# Nanobody variants against Micromonosporaceae Lsr2

The target is the Lsr2 protein from Micromonosporaceae.

Target sequence: MTARKPHRAVMAELLLLAAPTAIRVHSDGSSMAFTFATVAELRAWLDAAGLNAPDLLAAERERTDHEGRPVRSMNAYPTWHGWEIYADAVEPVDVSPLDSSTVTALTGLAVA

Starting nanobody (VHH), numbered sequentially along the chain rather than by an antibody scheme: EVQLVESGGGLVQPGGSLRLSCAASGRTLSLYFMAWYRQAPGKGRELVAGIMRGGRTYYADSVKGRFTISRDNAKNTLYLQMNSLRPEDTAVYYCVASEFGPFSFEELDEDDIDYWGQGTLVTVSS

Co-folded model of the target and the binder:
């Protein structure tokens, strides 16, 4: 076990820097999870906390959720104040009256 | 993209031991977790053990105390040490990994897993 700040102090600092939608501590006390409403908010917290170094372990992609809806997701895995943090954001992708396949088809015709 | 290749399966008598390995290649440093699933003949897949990026582990109740999961980030290799094997451990064992996932393995939906290995057969029989 590495030295680390008490989880309540970490939560207080998080709330001074950001507006997470959920904060969880794993039942075995090993890690914390921070959930954000948007990828932008997650990234803003990483910036404010000084955690956006080039070697940050993170992934961002567009994907389909369980209900078939397009979402943009980000997970980041920083160490902060001695805690293993599981940060995530999942936000809907705003879909216009034309879906992605329709837009791709129109773009393809224009190129061809 | 990540590729996963399992090895170490085989035939073993009850009470025996096997060590499964899973070699990972590609963008492995972005992985949120790695885990082992198994599928017994005629049954669905079940989560056996998992390990989060930071080393936090999970074990199904049926294997606790007998199986040990570990990860060597330098070699990009996941291991499952299986001791005190029983006939009911007979299954194809799959190495899995994802860039995204829930906070805990108890919430994991296998349909949300990004990467699956080909599987390695473990047979426990006298």

All structures and effects on binding described here are computed, and none is measured.

## 1. G101E and D109H

The first candidate makes two replacements in the binder's CDR3, G101E and D109H, and is predicted to bind better than the start. The starting design cannot be placed reliably on the target, whereas this one can. Glu101 forms a backbone hydrogen bond to target Tyr77, hydrogen-bonds to target Tyr86 and lies against both tyrosines, while His109 rests on target His66.

Glutamate offers packing surface and a hydrogen-bonding side chain that glycine lacks, which may anchor the loop, although the two replacements are not tested apart. With both kept, this becomes the best design so far.

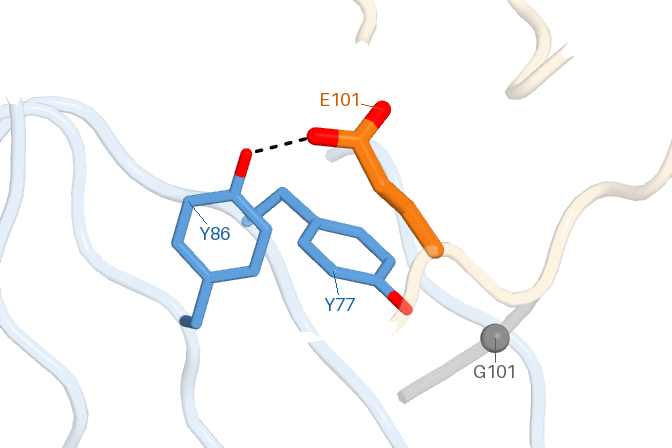
G101E with the old binder laid onto the new pose, showing the old residue in gray, the new side chain in orange and target Tyr77 and Tyr86 in blue. Here and below, any dashes link polar atoms that lie close in one sampled model; the text goes by what most predictions agree on, which may be fewer bonds.

## 2. G54N and F103E

With G54N in CDR2 and F103E in CDR3, the modelled interaction gets much weaker. In the best design so far, binder Gly54 has no consistent partner, but Phe103 nestles among target Arg24, Val25, His26, Ser31, Met32, Ala33 and Tyr86, mostly strand residues. The candidate has no dependable docked position. A carboxylate probably suits this ring-binding patch poorly, though Asn54 may also contribute.

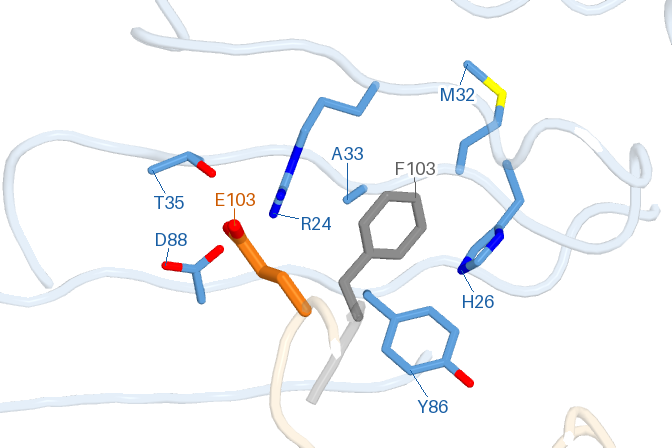
F103E laid onto the earlier design's pose, with target residues including Arg24, His26, Met32, Ala33 and Tyr86.

## 3. F103Q and D114Q

Pairing F103Q with D114Q, both in CDR3, gives a candidate that underperforms the best design so far by a wide margin in silico. The binder gives up both the Phe103 ring and the charge with which Asp114 forms a salt bridge to target Arg61, and its placement becomes uncertain. Either loss could matter, and this pair cannot separate them.

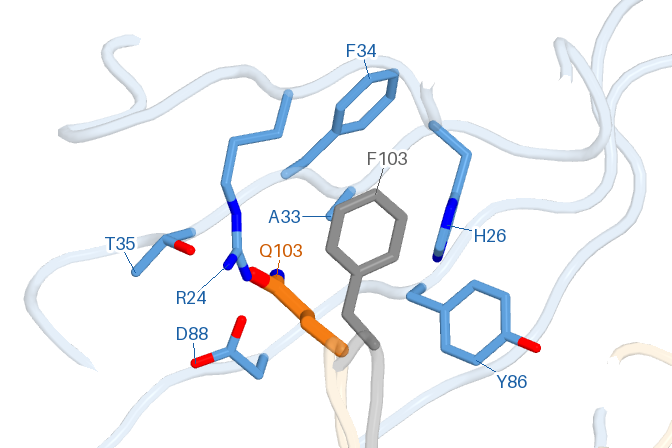
F103Q superimposed on the earlier design's pose, near target Arg24, His26, Ala33 and Tyr86.

## 4. F103G

On its own, F103G is predicted to weaken binding severely. Glycine leaves no side chain to cover the target patch around Val25, Met32 and Ala33, and no convincing complex emerges. This isolates binder position 103 as important, probably because of the ring's packing, although glycine may also loosen the loop.

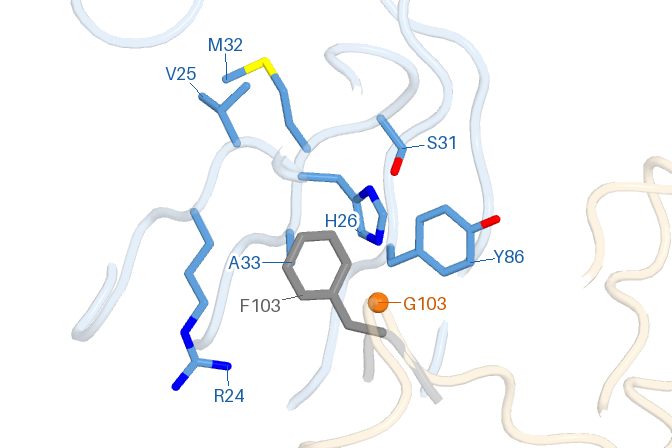
F103G beside target Arg24, Val25, His26, Ser31, Met32, Ala33 and Tyr86.

## 5. F100Q and D114G

The CDR3 combination of F100Q and D114G is predicted to bind worse than the best design so far. Beforehand, binder Phe100 leans on target Asn75 and binder Asp114 pairs with target Arg61. Afterwards, the binding geometry is too uncertain to assign contacts. A hydrophobic side chain and a complementary charge go at once, so the decline cannot be pinned on either.

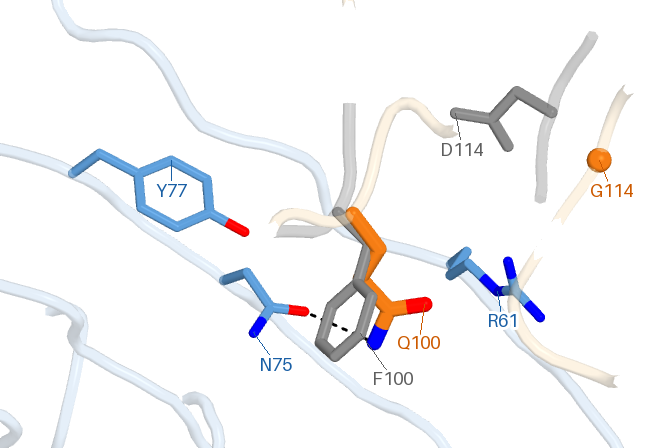
F100Q and D114G with target Arg61, Asn75 and Tyr77.

## 6. R53Y

The CDR2 replacement R53Y makes the modelled interaction far weaker. Binder Arg53 lies against Tyr77 in a target loop, while the tyrosine variant finds no reliable position. Arginine is flexible and its positive charge can interact favorably with an aromatic ring, properties that a stiff, neutral tyrosine may be unable to replace.

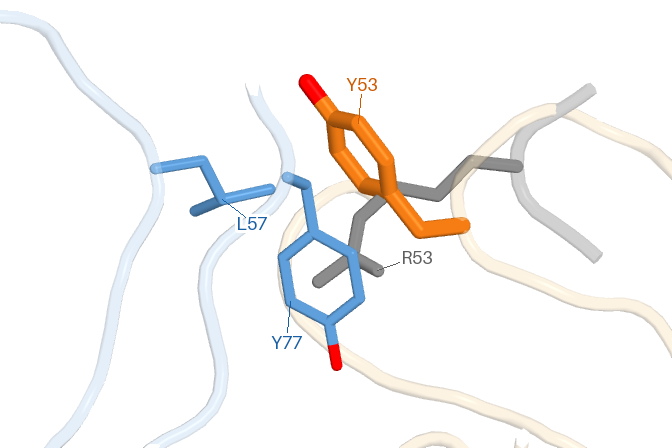
R53Y next to target Leu57 and Tyr77.

## 7. M52Q and E101P

A candidate carrying M52Q in CDR2 and E101P in CDR3 is predicted to bind more weakly. Binder residue 52 only grazes target Tyr86, whether it is methionine or glutamine. Pro101 loses the hydrogen bonds that Glu101 makes to target Tyr77 and Tyr86 and keeps only faint contact with them. Elsewhere, binder Leu31 gains contact with target Leu57.

Proline has neither a backbone NH nor a polar side chain, which makes it the likelier cause, though it is not tested alone.

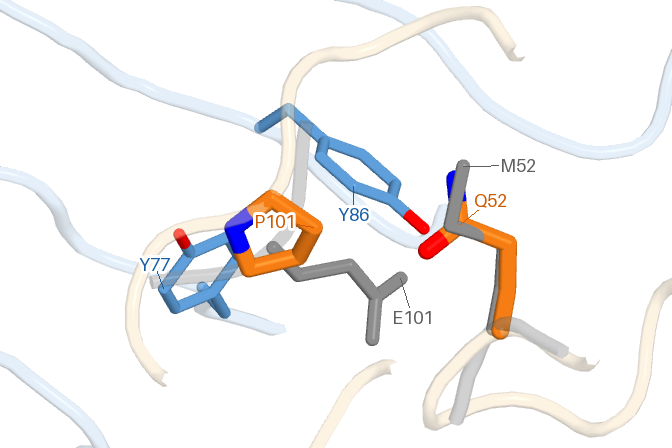
E101P and M52Q with target Tyr77 and Tyr86.

## 8. F100I

F100I, in CDR3, outperforms the best design so far in silico. Where binder Phe100 contacts target Asn75, Ile100 sits against both Asn75 and Arg61. The compact, branched side chain may fit better between these strand residues, where the aliphatic part of the arginine offers a nonpolar surface. An aromatic ring appears unnecessary here, and Ile100 joins Glu101 and His109 in the best design so far.

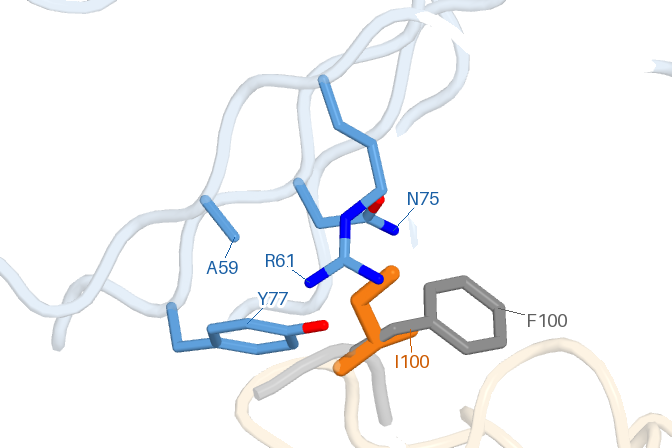
F100I among target Ala59, Arg61, Asn75 and Tyr77.

## 9. R53Y with Ile100 present

Applied to the design containing Ile100, R53Y is predicted to bind much worse. This time the complex is defined well enough to inspect: binder Tyr53 meets target Leu57 as well as Tyr77, the partner of Arg53. The contacts alone do not explain the loss. Arginine's charge or flexibility may be worth more than the added packing.

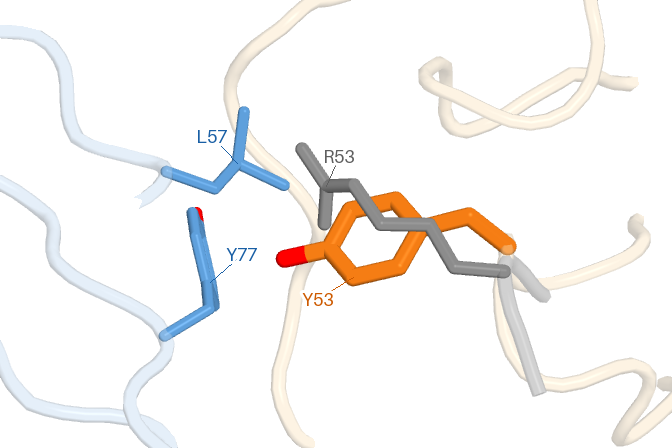
R53Y in the Ile100 design, with target Leu57 and Tyr77.

## 10. S104L

The CDR3 replacement S104L is predicted to strengthen binding. Binder Ser104 hardly reaches target His26, whereas Leu104 settles against it. The larger nonpolar side chain plausibly covers more of this loop histidine and extends the surface already buried by binder Phe103. Leu104 is retained in the best design so far.

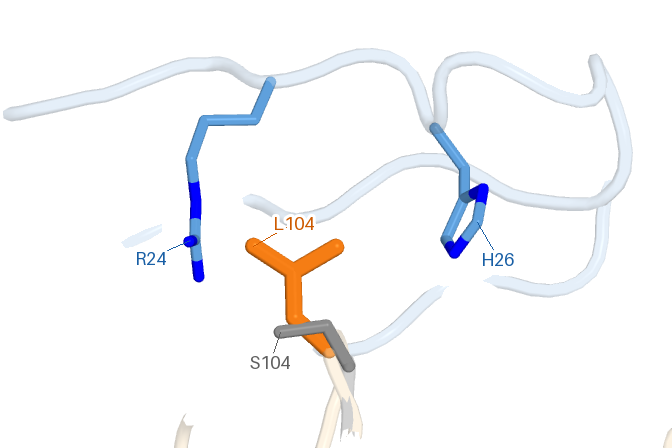
S104L beside target Arg24 and His26.

## 11. R56L

With R56L in CDR2, the candidate underperforms in silico. Binder Arg56 rests against target Ser30, but Leu56 loses that contact and only brushes target His26 and Asp28. This target loop is polar and carries an acidic residue, so it probably suits a long, positively charged hydrogen-bond donor better than a shorter hydrocarbon.

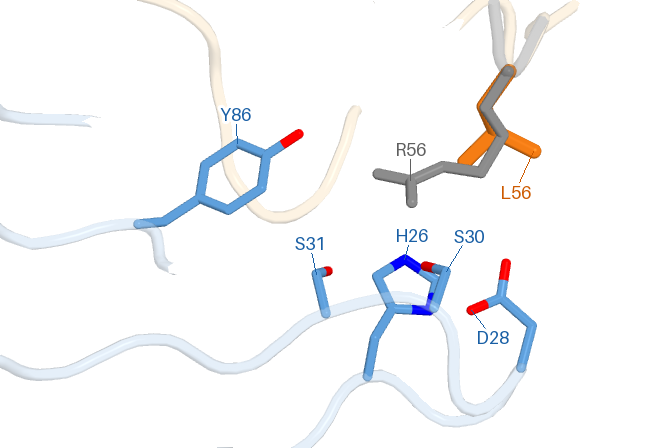
R56L with target His26, Asp28, Ser30, Ser31 and Tyr86.

## 12. R56H and E101R

Together, R56H and E101R are predicted to weaken binding greatly. Binder His56 loses target Ser30 and finds no lasting substitute. Arg101 keeps the backbone hydrogen bond to target Tyr77 and still lies against Tyr77 and Tyr86, but the hydrogen bond to Tyr86 disappears. A new hydrogen bond from binder Arg53 to the Tyr77 backbone is not enough to compensate.

Histidine's shorter reach and the charge reversal at position 101 are both plausible causes, and their shares are unknown.

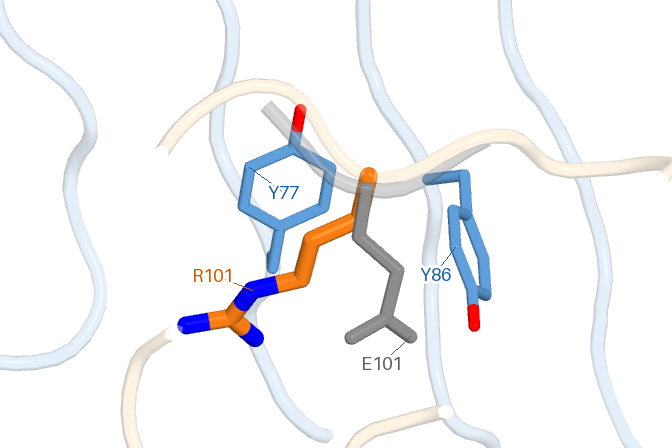
E101R beside target Tyr77 and Tyr86.

## 13. P102N and F103I

The neighboring CDR3 replacements P102N and F103I yield a candidate predicted to bind far more weakly. Binder Pro102 has only marginal contact with target Tyr86, while Phe103 spreads across the patch around target Met32. With both replaced, the nanobody cannot be docked with confidence. Removing proline may relax the loop, and isoleucine may cover the patch poorly.

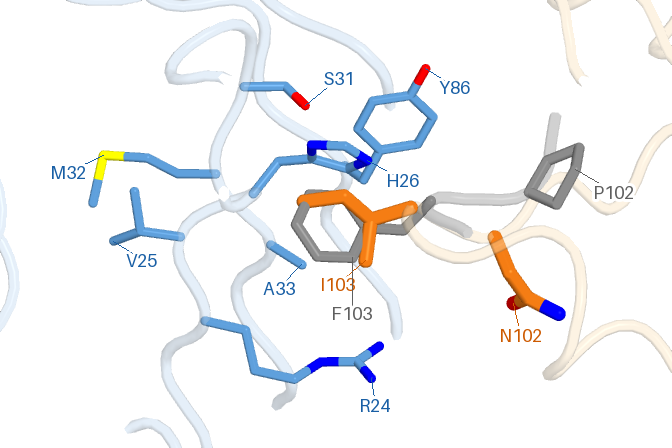
F103I and P102N with target residues including Arg24, His26, Met32 and Tyr86.

## 14. F103I

When F103I is made alone, the modelled interaction gets much weaker. Even with binder Pro102 intact, the extensive contacts of Phe103 give way to an unresolved binding mode. Hydrophobicity therefore seems insufficient at this position. The broad, flat ring probably matches the target's strand surface in a way that a small branched side chain cannot, in contrast to the same exchange at binder position 100.

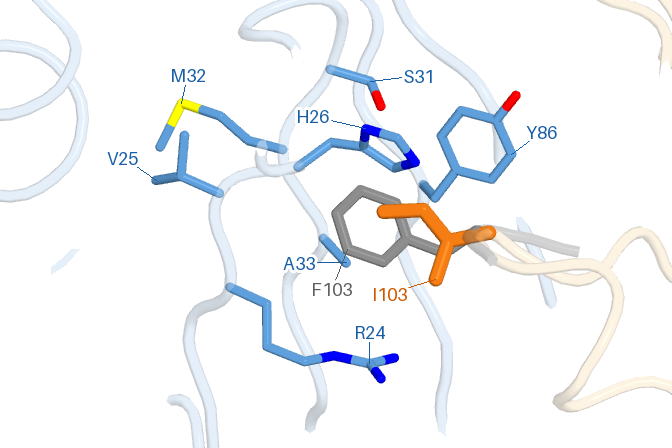
F103I near target Arg24, Val25, His26, Ser31, Met32, Ala33 and Tyr86.

## 15. E99M and E107Q

E99M and E107Q, both in CDR3, produce a candidate that is predicted to bind worse. Two salt bridges disappear: binder Glu99 with target Arg61, and binder Glu107 with target Arg24. Met99 instead contacts target Leu57, Gln107 only skims Arg24, and binder Asp112 gains a backbone hydrogen bond to Arg61. The new contacts apparently fail to offset the lost charge pairing, though neither replacement is isolated.

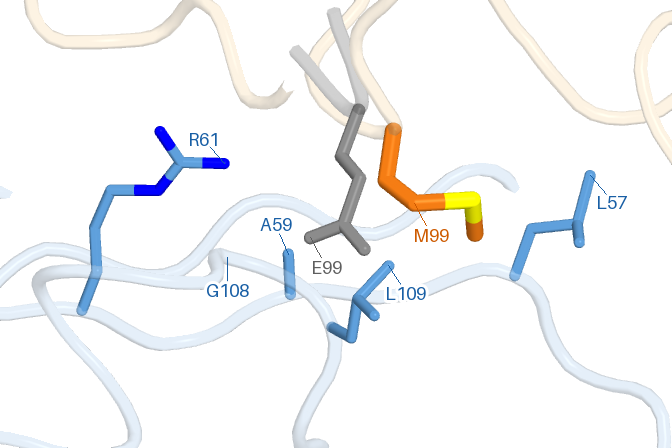
E99M with target residues including Leu57, Ala59 and Arg61.

## 16. M52T and H109D

Combining M52T with H109D, which restores the starting residue at 109, gives a candidate predicted to bind more tightly. Binder Thr52, like Met52, has only glancing contact with target Tyr86. His109 no longer has a consistent partner by this stage, and Asp109 just reaches target His66.

The clearer changes lie elsewhere. Binder Arg53 gains contact with target Leu57 and binder Asp112 forms a backbone hydrogen bond to target Arg61, while the Glu99 salt bridge to Arg61 is lost. A small resettling of the loops may explain the gain, which cannot be credited to either replacement alone. Both are kept in the best design so far.

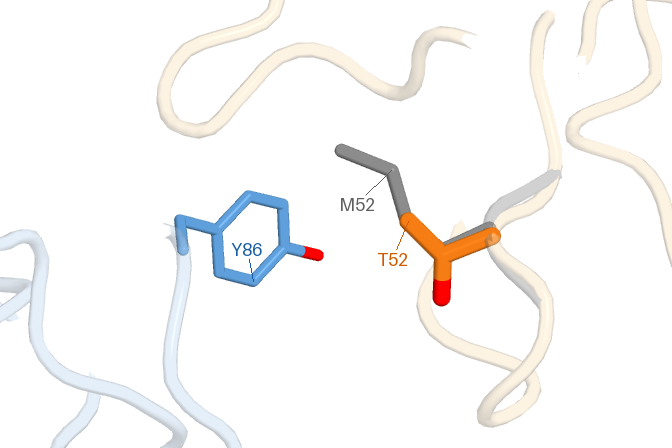
M52T near target Tyr86.

## 17. R53L

R53L underperforms the best design so far heavily in silico. Binder Arg53 spans target Leu57 and Tyr77, but Leu53 retains only Leu57. Lost contact with Tyr77 is unlikely to be the whole explanation, because Tyr53 keeps it in candidate 9 and also fares badly. Both replacements remove a long, positively charged side chain, which may be what this site favors.

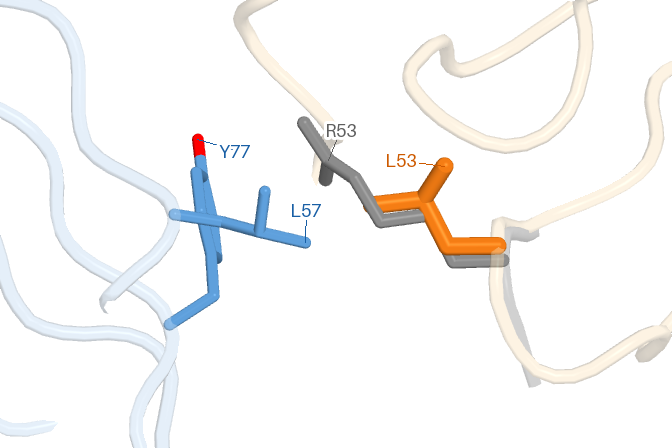
R53L with target Leu57 and Tyr77.

## The best design overall

Candidate 16 is the best of the series and is predicted to bind far better than the start, with a confidently modelled interface. It differs from the start by M52T, F100I, G101E and S104L.

Final sequence: EVQLVESGGGLVQPGGSLRLSCAASGRTLSLYFMAWYRQAPGKGRELVAGITRGGRTYYADSVKGRFTISRDNAKNTLYLQMNSLRPEDTAVYYCVASEIEPFLFEELDEDDIDYWGQGTLVTVSS

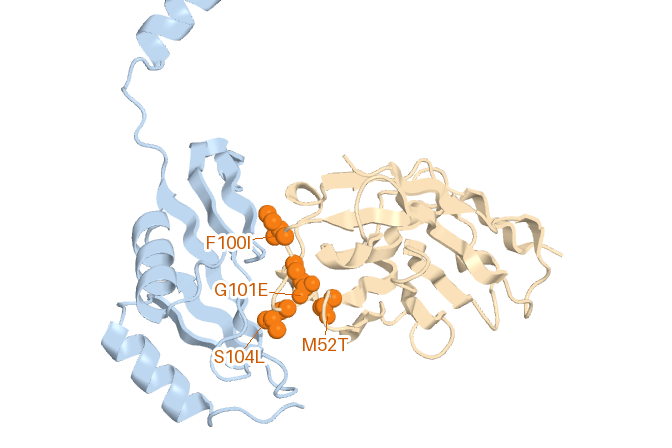
The whole final complex, with the target in pale blue, the binder in pale orange and the side chains that differ from the start as orange spheres.

## What this target wants from a binder

The predictions favor an interface centered on binder CDR3 residues 100 to 104. Phenylalanine at 103 covers the target patch around Val25, Met32, Ala33 and Tyr86. Aliphatic side chains suit the flanks, with Ile100 against target Arg61 and Asn75, and Leu104 against target His26. Glutamate at 101 both packs and hydrogen-bonds with target Tyr77 and Tyr86, although it is only ever varied alongside another position.

In CDR2, the models prefer arginine at 53, against target Leu57 and Tyr77, and at 56, which hydrogen-bonds to target His26 and Ser30 in the final design. Acidic residues at binder positions 107 and 114 complement target Arg24 and Arg61, though support for them also comes from paired replacements. Binder Asp112 adds a backbone hydrogen bond to Arg61, and the final design does without the Glu99 salt bridge.

The predictions argue most strongly against replacing binder Phe103 or Arg53, even with a hydrophobic residue that could still pack. They also disfavor leucine at 56 and, less conclusively, proline or arginine at 101 and removal of the negative charges at 107 and 114.